The target was a sulfotransferase domain-containing protein from Rhodobacterales.

Target sequence: MDLMPTTLPLFETAASSGCAEKTYVIFGGRRGGTTAVAGVCQRLGLFIGSGLEANLEDLSFRKIHGMEHIRETIDERNEKFQVWGWKHPTPHSYLSSVVPNLRNPRFIVVSRDTAAHAAGMMEREDRSAEESLRLHVKTERQNLDFVFKHKMPTLFVSYEKLLVNPDETILDLAQFLGFSATPRKIRQINSFIHPGRYEPVDTIGKARNFLNQLLGRTSNTV

Starting minibinder: MTLPEAMEAIIENLPPDYSVEEIREVLRGNLKKLPDLSDEELDKLIKAAMAEEERKKKKKKKK

Computed backbone of the complex, before any changes:
């Protein structure tokens, strides 16, 4: 039982967790691991939309459609689904204005290590280090401001902890969603998380950890 | 979106190796007004939806 914590729940109540209707919004930051967490939730059984992009974003929730369309989509989902959600990596754009339209909203906020997130933005988006680090911090602040303004039940999830401690993170997500996580589902989700995904850092890290245990080292500097 | 369309959308997004029982659990958990069907009756609908999804995949592959 005494495993290292991989997630942080806030504002949970018996009324919310016990309600049949639950609406989840998965957000964090661009290139912040939200697709991975959304994929886990989907494989646990959460409906997050139809006609999804490869990044698991529901096209019906694109801001370009306007707020009337977004609210109509919410109404349609509320009519058909008691448990549903969507993934939107930048909640500060419109999410606050639609929270009153959601039934029993619950948030899954994905965080990523500052250096890893910034490095990814530098590499893939041609951004400077300063720009990338500042964007990371801004995004994290915006997410915190949103969560503490609304005080709805929220599960903070570390992308790195999902990769390193997948089973524990999956179980925490399943509990927050109110879904079962059978050993079969956990194995299947592990295959999604690690399907031959880029792992040179993880593979090197595992080999380094093994060598460090053998050699008694905890530092790269020798 | 109709109820059959919502069921199909859920099934489409689940892993292909989910059992009928696992799919039934997901449908009952996610859908609000699932018809008053027995587990057996719902399983028949699930199997039909799974077969239709397989036909769609074959159709896309041939095109």

Nothing was measured in the lab, so every structure and outcome here is a computed prediction.

In the first step, introducing N30I into the binder was predicted to impair binding. Asn30, in the second helix, had hydrogen-bonded to the backbone of target Gly45, while its main chain paired with target Gln82 and Val83. With isoleucine, whose side chain cannot hydrogen-bond, no reliable complex emerged. The starting design remained the incumbent, the best so far.

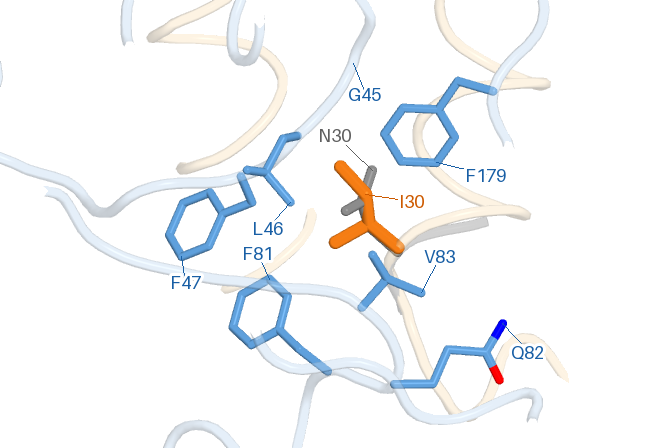
N30I laid onto the earlier pose near target Gly45, Gln82 and Val83, with the old side chain gray, the new one orange and target residues blue. Here and below, any dashes link polar atoms that lie close in one sampled model; a bond that most other predictions lack is treated as absent in the text.

With that incumbent as the baseline, N30Q greatly raised predicted affinity. Glutamine kept the bond to target Gly45, added one to the backbone of Phe47 and packed against Val83. Its extra methylene probably let the amide reach further along this target loop. Binder Tyr18 also gained bonds to the backbone of target Leu44 and Gly45, although some contacts elsewhere lapsed. This design became the incumbent, and N30Q was carried forward.

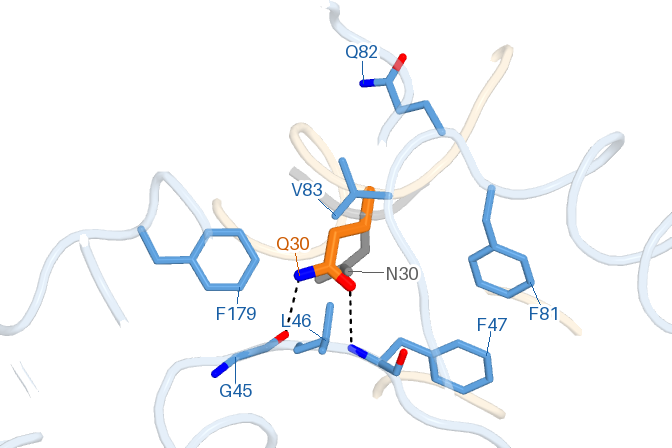
N30Q beside target Gly45, Phe47, Gln82 and Val83.

Introducing E22Q was expected to lower binding sharply. Glu22, in the binder's second helix, had formed a salt bridge with target Arg184. The neutral glutamine still lay against Arg184 and hydrogen-bonded to target Gln188, but the bridge was gone, as was the one from binder Asp17 to the same arginine. A hydrogen bond was apparently a poor substitute for charge pairing, and the mutation was dropped.

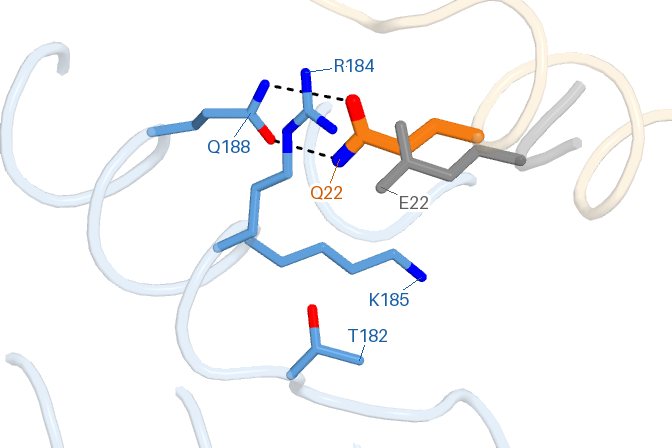
E22Q near target Arg184 and Gln188.

The computed effect of I10V on binding was about neutral. Ile10, in the binder's first helix, rested on target Phe47 and Phe81, and the smaller valine still reached both rings, though binder Met1 lost touch with Phe81. Either branched hydrophobic residue seemed adequate for this aromatic patch. The incumbent kept its isoleucine.

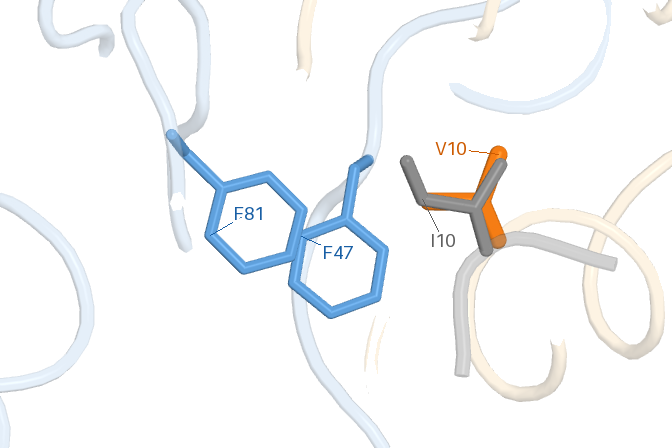
I10V with target Phe47 and Phe81.

In the model, E12A appeared to leave the binder much worse at binding the target, and it was not kept. Neither glutamate nor alanine at this first-helix position touched the target consistently. Binder Tyr18 lost its bond to target Gly45 while binder Asn13 gained one to target Gln42, but these shifts did not readily explain so large a loss.

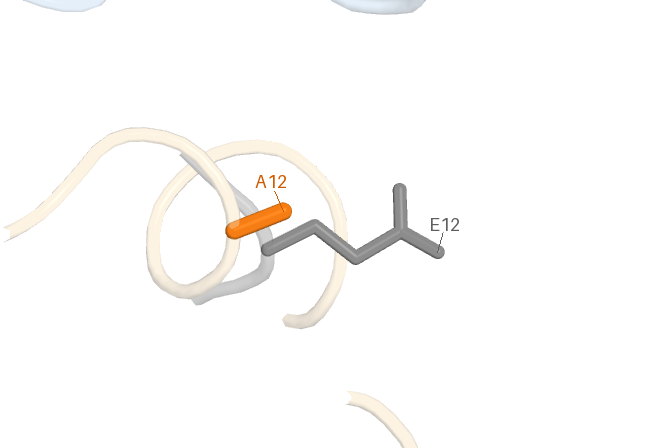
E12A, with no target residue close enough to be drawn.

When introduced into the incumbent, A9D impaired predicted binding. Ala9, in the binder's first helix, sat against target Phe47. Aspartate kept that contact and also touched Ser50, and binder Glu5 gained a salt bridge with target Lys80. The cost of placing a carboxylate against an aromatic ring may have outweighed these additions, so alanine stayed.

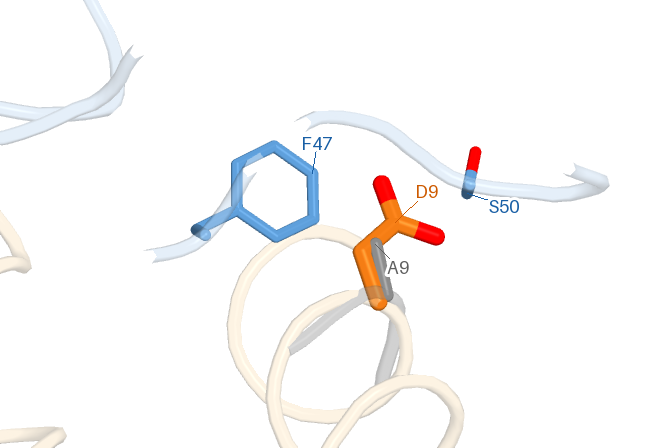
A9D beside target Phe47 and Ser50.

Relative to the incumbent, A6K lowered predicted affinity steeply. Ala6, a turn earlier in the same binder helix, had nestled against target Phe81, and the lysine variant could not be placed on the target with confidence. A long, charged side chain probably fitted badly in this hydrophobic spot, with target Lys80 close by.

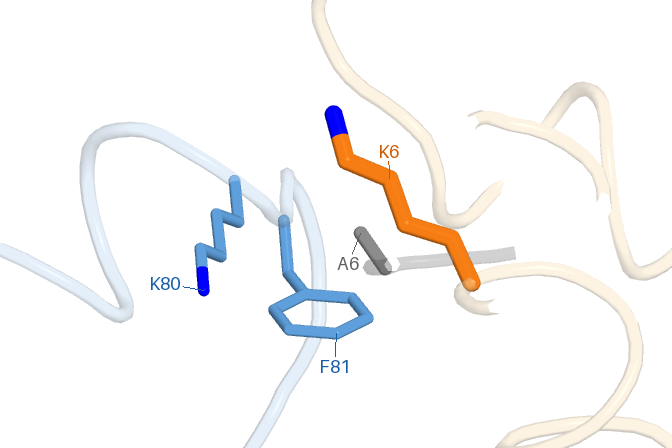
A6K near target Lys80 and Phe81.

Introducing K32R was predicted to reduce binding. Lys32, in the loop after the binder's second helix, formed a salt bridge with target Glu21, bonded to the backbone of Asn78 and Lys80, and lay near the like-charged Arg103. Arginine preserved all this and added a bond to the backbone of Phe81, but no longer packed against Lys80. The contacts offered no clear reason for the decline, and lysine was retained.

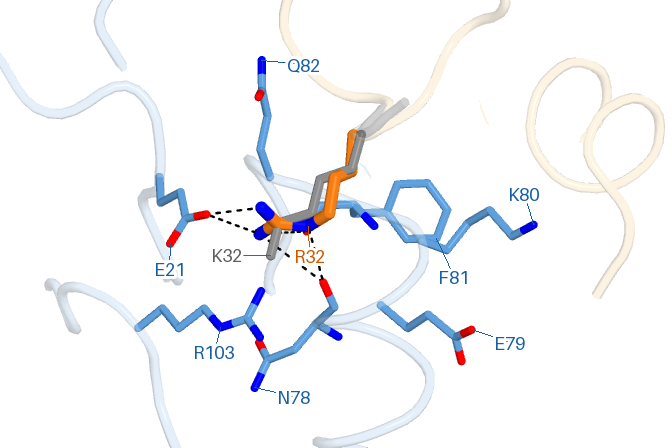
K32R among target Glu21, Asn78, Lys80, Phe81 and Arg103.

The modelled effect of E22I on binding was strongly negative. Isoleucine could not replace the salt bridge from binder Glu22 to target Arg184, and no dependable binding arrangement was found. Together with the glutamine result, this suggested that the position needed its negative charge.

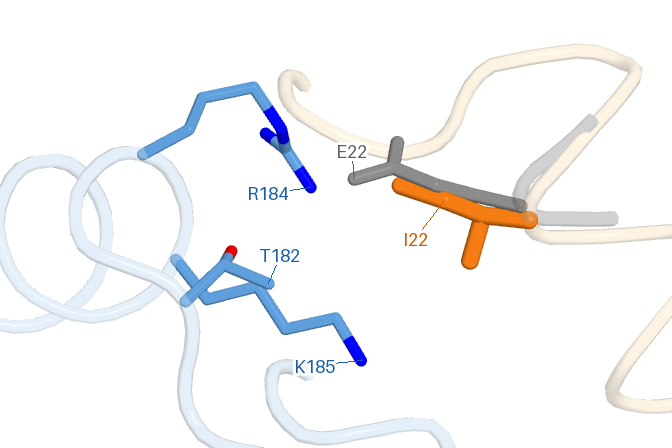
E22I laid onto the earlier pose near target Thr182, Arg184 and Lys185.

In the model, P15Y seemed to make the design a far poorer binder. Pro15, in the loop between the first and second binder helices, had leaned on target Arg43, whereas the tyrosine variant had no well-defined position on the target. Proline restricts the backbone, so it may have held this loop in shape in a way tyrosine could not.

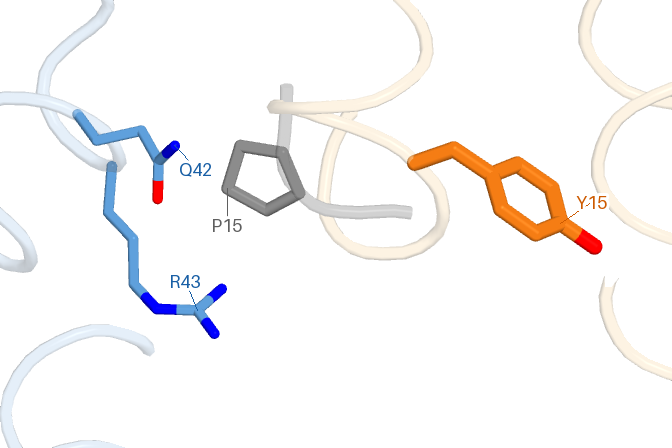
P15Y next to target Gln42 and Arg43.

Placed in the incumbent, Q30L was predicted to impair binding severely. Leucine removed the amide with which binder Gln30 bonded to the backbone of target Gly45 and Phe47, and the modelled complex became uncertain. As with isoleucine, the likely problem was a nonpolar side chain facing backbone groups that needed a hydrogen-bond partner.

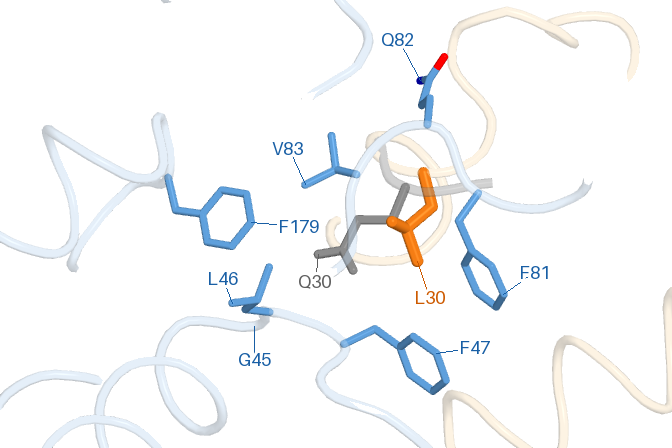
Q30L laid onto the earlier pose near target Gly45, Phe47 and Val83.

With the incumbent as the baseline, I10P greatly lowered expected affinity. No trustworthy complex remained to show what became of the packing on target Phe47 and Phe81. Valine had been tolerated here, but proline lacks a backbone amide hydrogen and probably disrupted the binder's first helix.

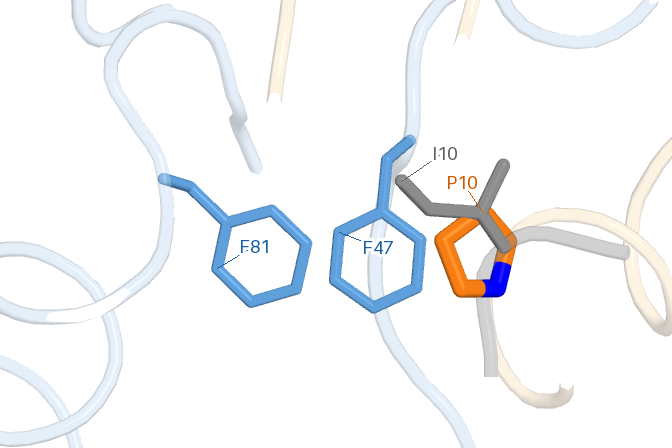
I10P laid onto the earlier pose with target Phe47 and Phe81.

Introducing R28K was expected to weaken binding considerably. Arginine and lysine at this site in the binder's second helix both only grazed target Gln82, so local contacts did not account for the result. Further away, binder Tyr18 lost its bonds to target Leu44 and Gly45, hinting at a shift in how the binder sat. Arg28 stayed.

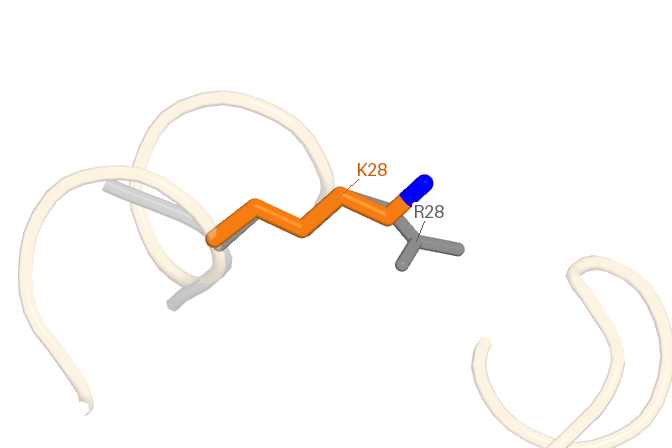
R28K, with no target residue near enough to be shown.

The predicted effect of I23K on binding was heavily negative, leaving no convincing complex. Ile23, in the binder's second helix, had made no lasting contact with the target. It may instead have supported the binder's own hydrophobic core, where a charge would be costly.

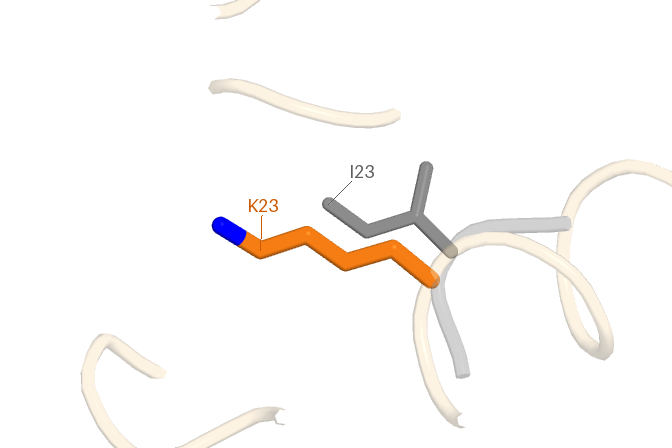
I23K laid onto the earlier pose, with no target residue close enough to be drawn.

In the model, Y18R appeared to leave the binder worse at binding the target. Tyr18, in the same binder loop as Pro15, had hydrogen-bonded to the backbone of target Arg43, Leu44 and Gly45 and packed against Arg43 and Lys185. Arginine kept the Arg43 bond and the Lys185 packing and reached Gln188, but lost the bonds to Leu44 and Gly45. It also brought positive charge close to target Arg184 and Lys185, a likely further cost.

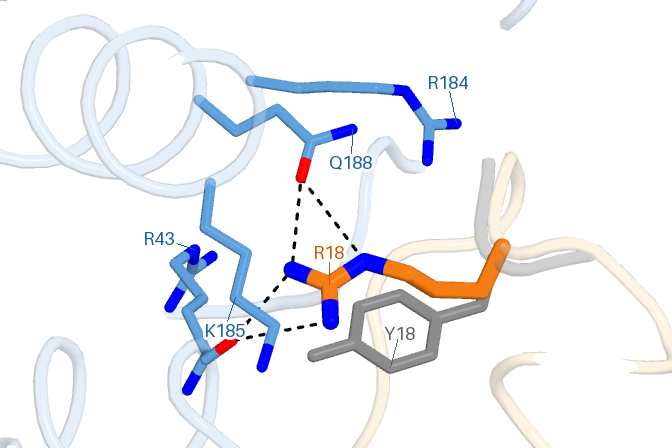
Y18R near target Arg43, Arg184, Lys185 and Gln188, with the old binder laid onto the new pose.

When introduced into the incumbent, Y18E was predicted to impair binding drastically. Glutamate might have complemented the target's nearby basic residues, yet it yielded no credible complex. Since both charges fared poorly, the site probably depended on tyrosine's ring for packing and its hydroxyl for bonding to the target backbone.

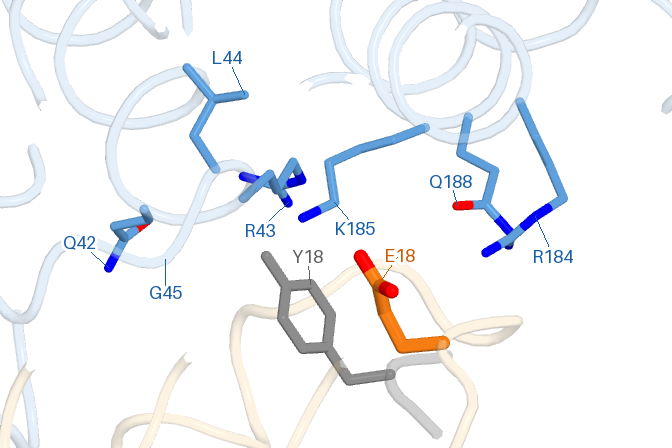
Y18E near target Arg43, Leu44, Gly45, Arg184 and Lys185.

Against the same baseline, L14H cut predicted affinity sharply. Leu14, just past the binder's first helix, had covered target Gly45, and with histidine the binder's placement became unreliable. Glycine's lack of a side chain allows a close approach, which may have suited leucine better than a rigid, polar ring.

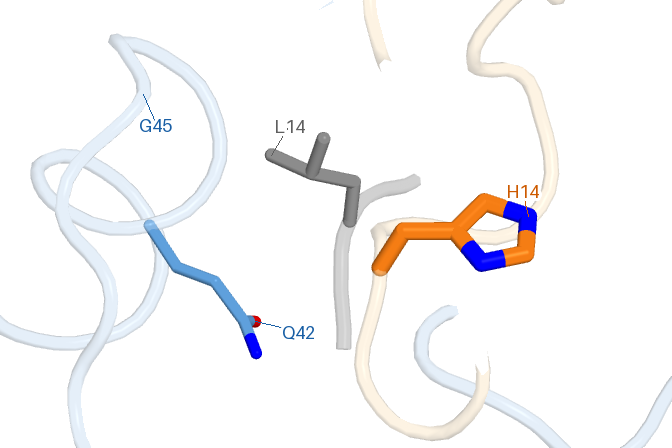
L14H beside target Gln42 and Gly45.

Introducing G29I was predicted to raise binding. Gly29, in the binder's second helix, had offered only a backbone hydrogen bond to target Gln82. Isoleucine kept it and packed against target Val83 and Phe179, plausibly covering hydrophobic surface that glycine had left open. Binder Tyr18 and Glu22 also gained packing on target Arg184 and binder Glu25 bonded to target Ser180, while binder Lys32 lost some packing. This design became the incumbent.

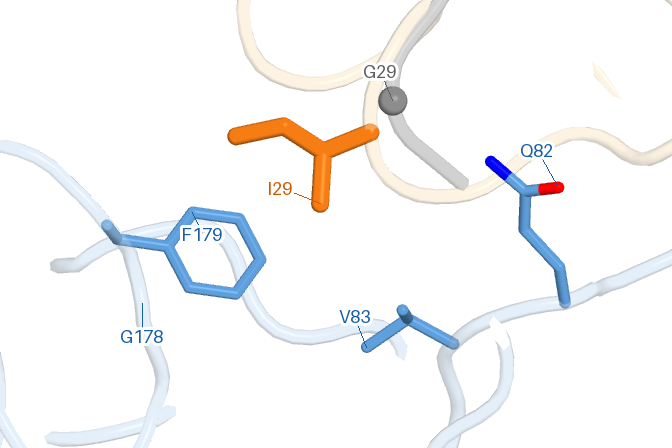
G29I with target Gln82, Val83 and Phe179.

The best design overall carried N30Q and G29I. Its predicted binding was far better than that of the start, and its interface was modelled with confidence.

Final sequence: MTLPEAMEAIIENLPPDYSVEEIREVLRIQLKKLPDLSDEELDKLIKAAMAEEERKKKKKKKK

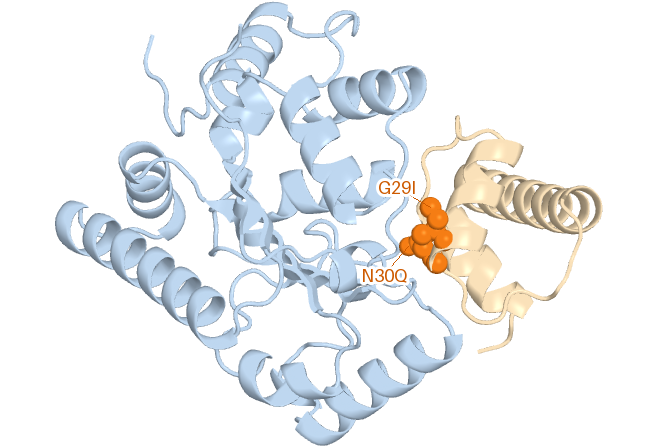
The whole final complex, with the target pale blue, the binder pale orange and the side chains changed by G29I and N30Q as orange spheres.

Overall, the predictions favored a binder that hydrogen-bonded to the target's exposed backbone from Arg43 to Phe47 and covered the hydrophobic surface around it. The backbone was best served by glutamine at binder position 30 and tyrosine at 18. Isoleucine at 29 suited target Val83 and Phe179, leucine at 14 suited Gly45, and the patch formed by Phe47 and Phe81 preferred alanine at binder positions 6 and 9 with isoleucine or valine at 10. At the edges, the models favored glutamate at binder position 22 for target Arg184 and lysine at 32 for target Glu21.

The predictions argued against aliphatic residues at binder position 30, charges at 6, 9 or 18, loss of the acid at 22, and proline within the first helix. They also favored keeping binder Pro15 in its loop, along with Glu12, Ile23 and Arg28, which mattered despite having little or no side-chain contact with the target.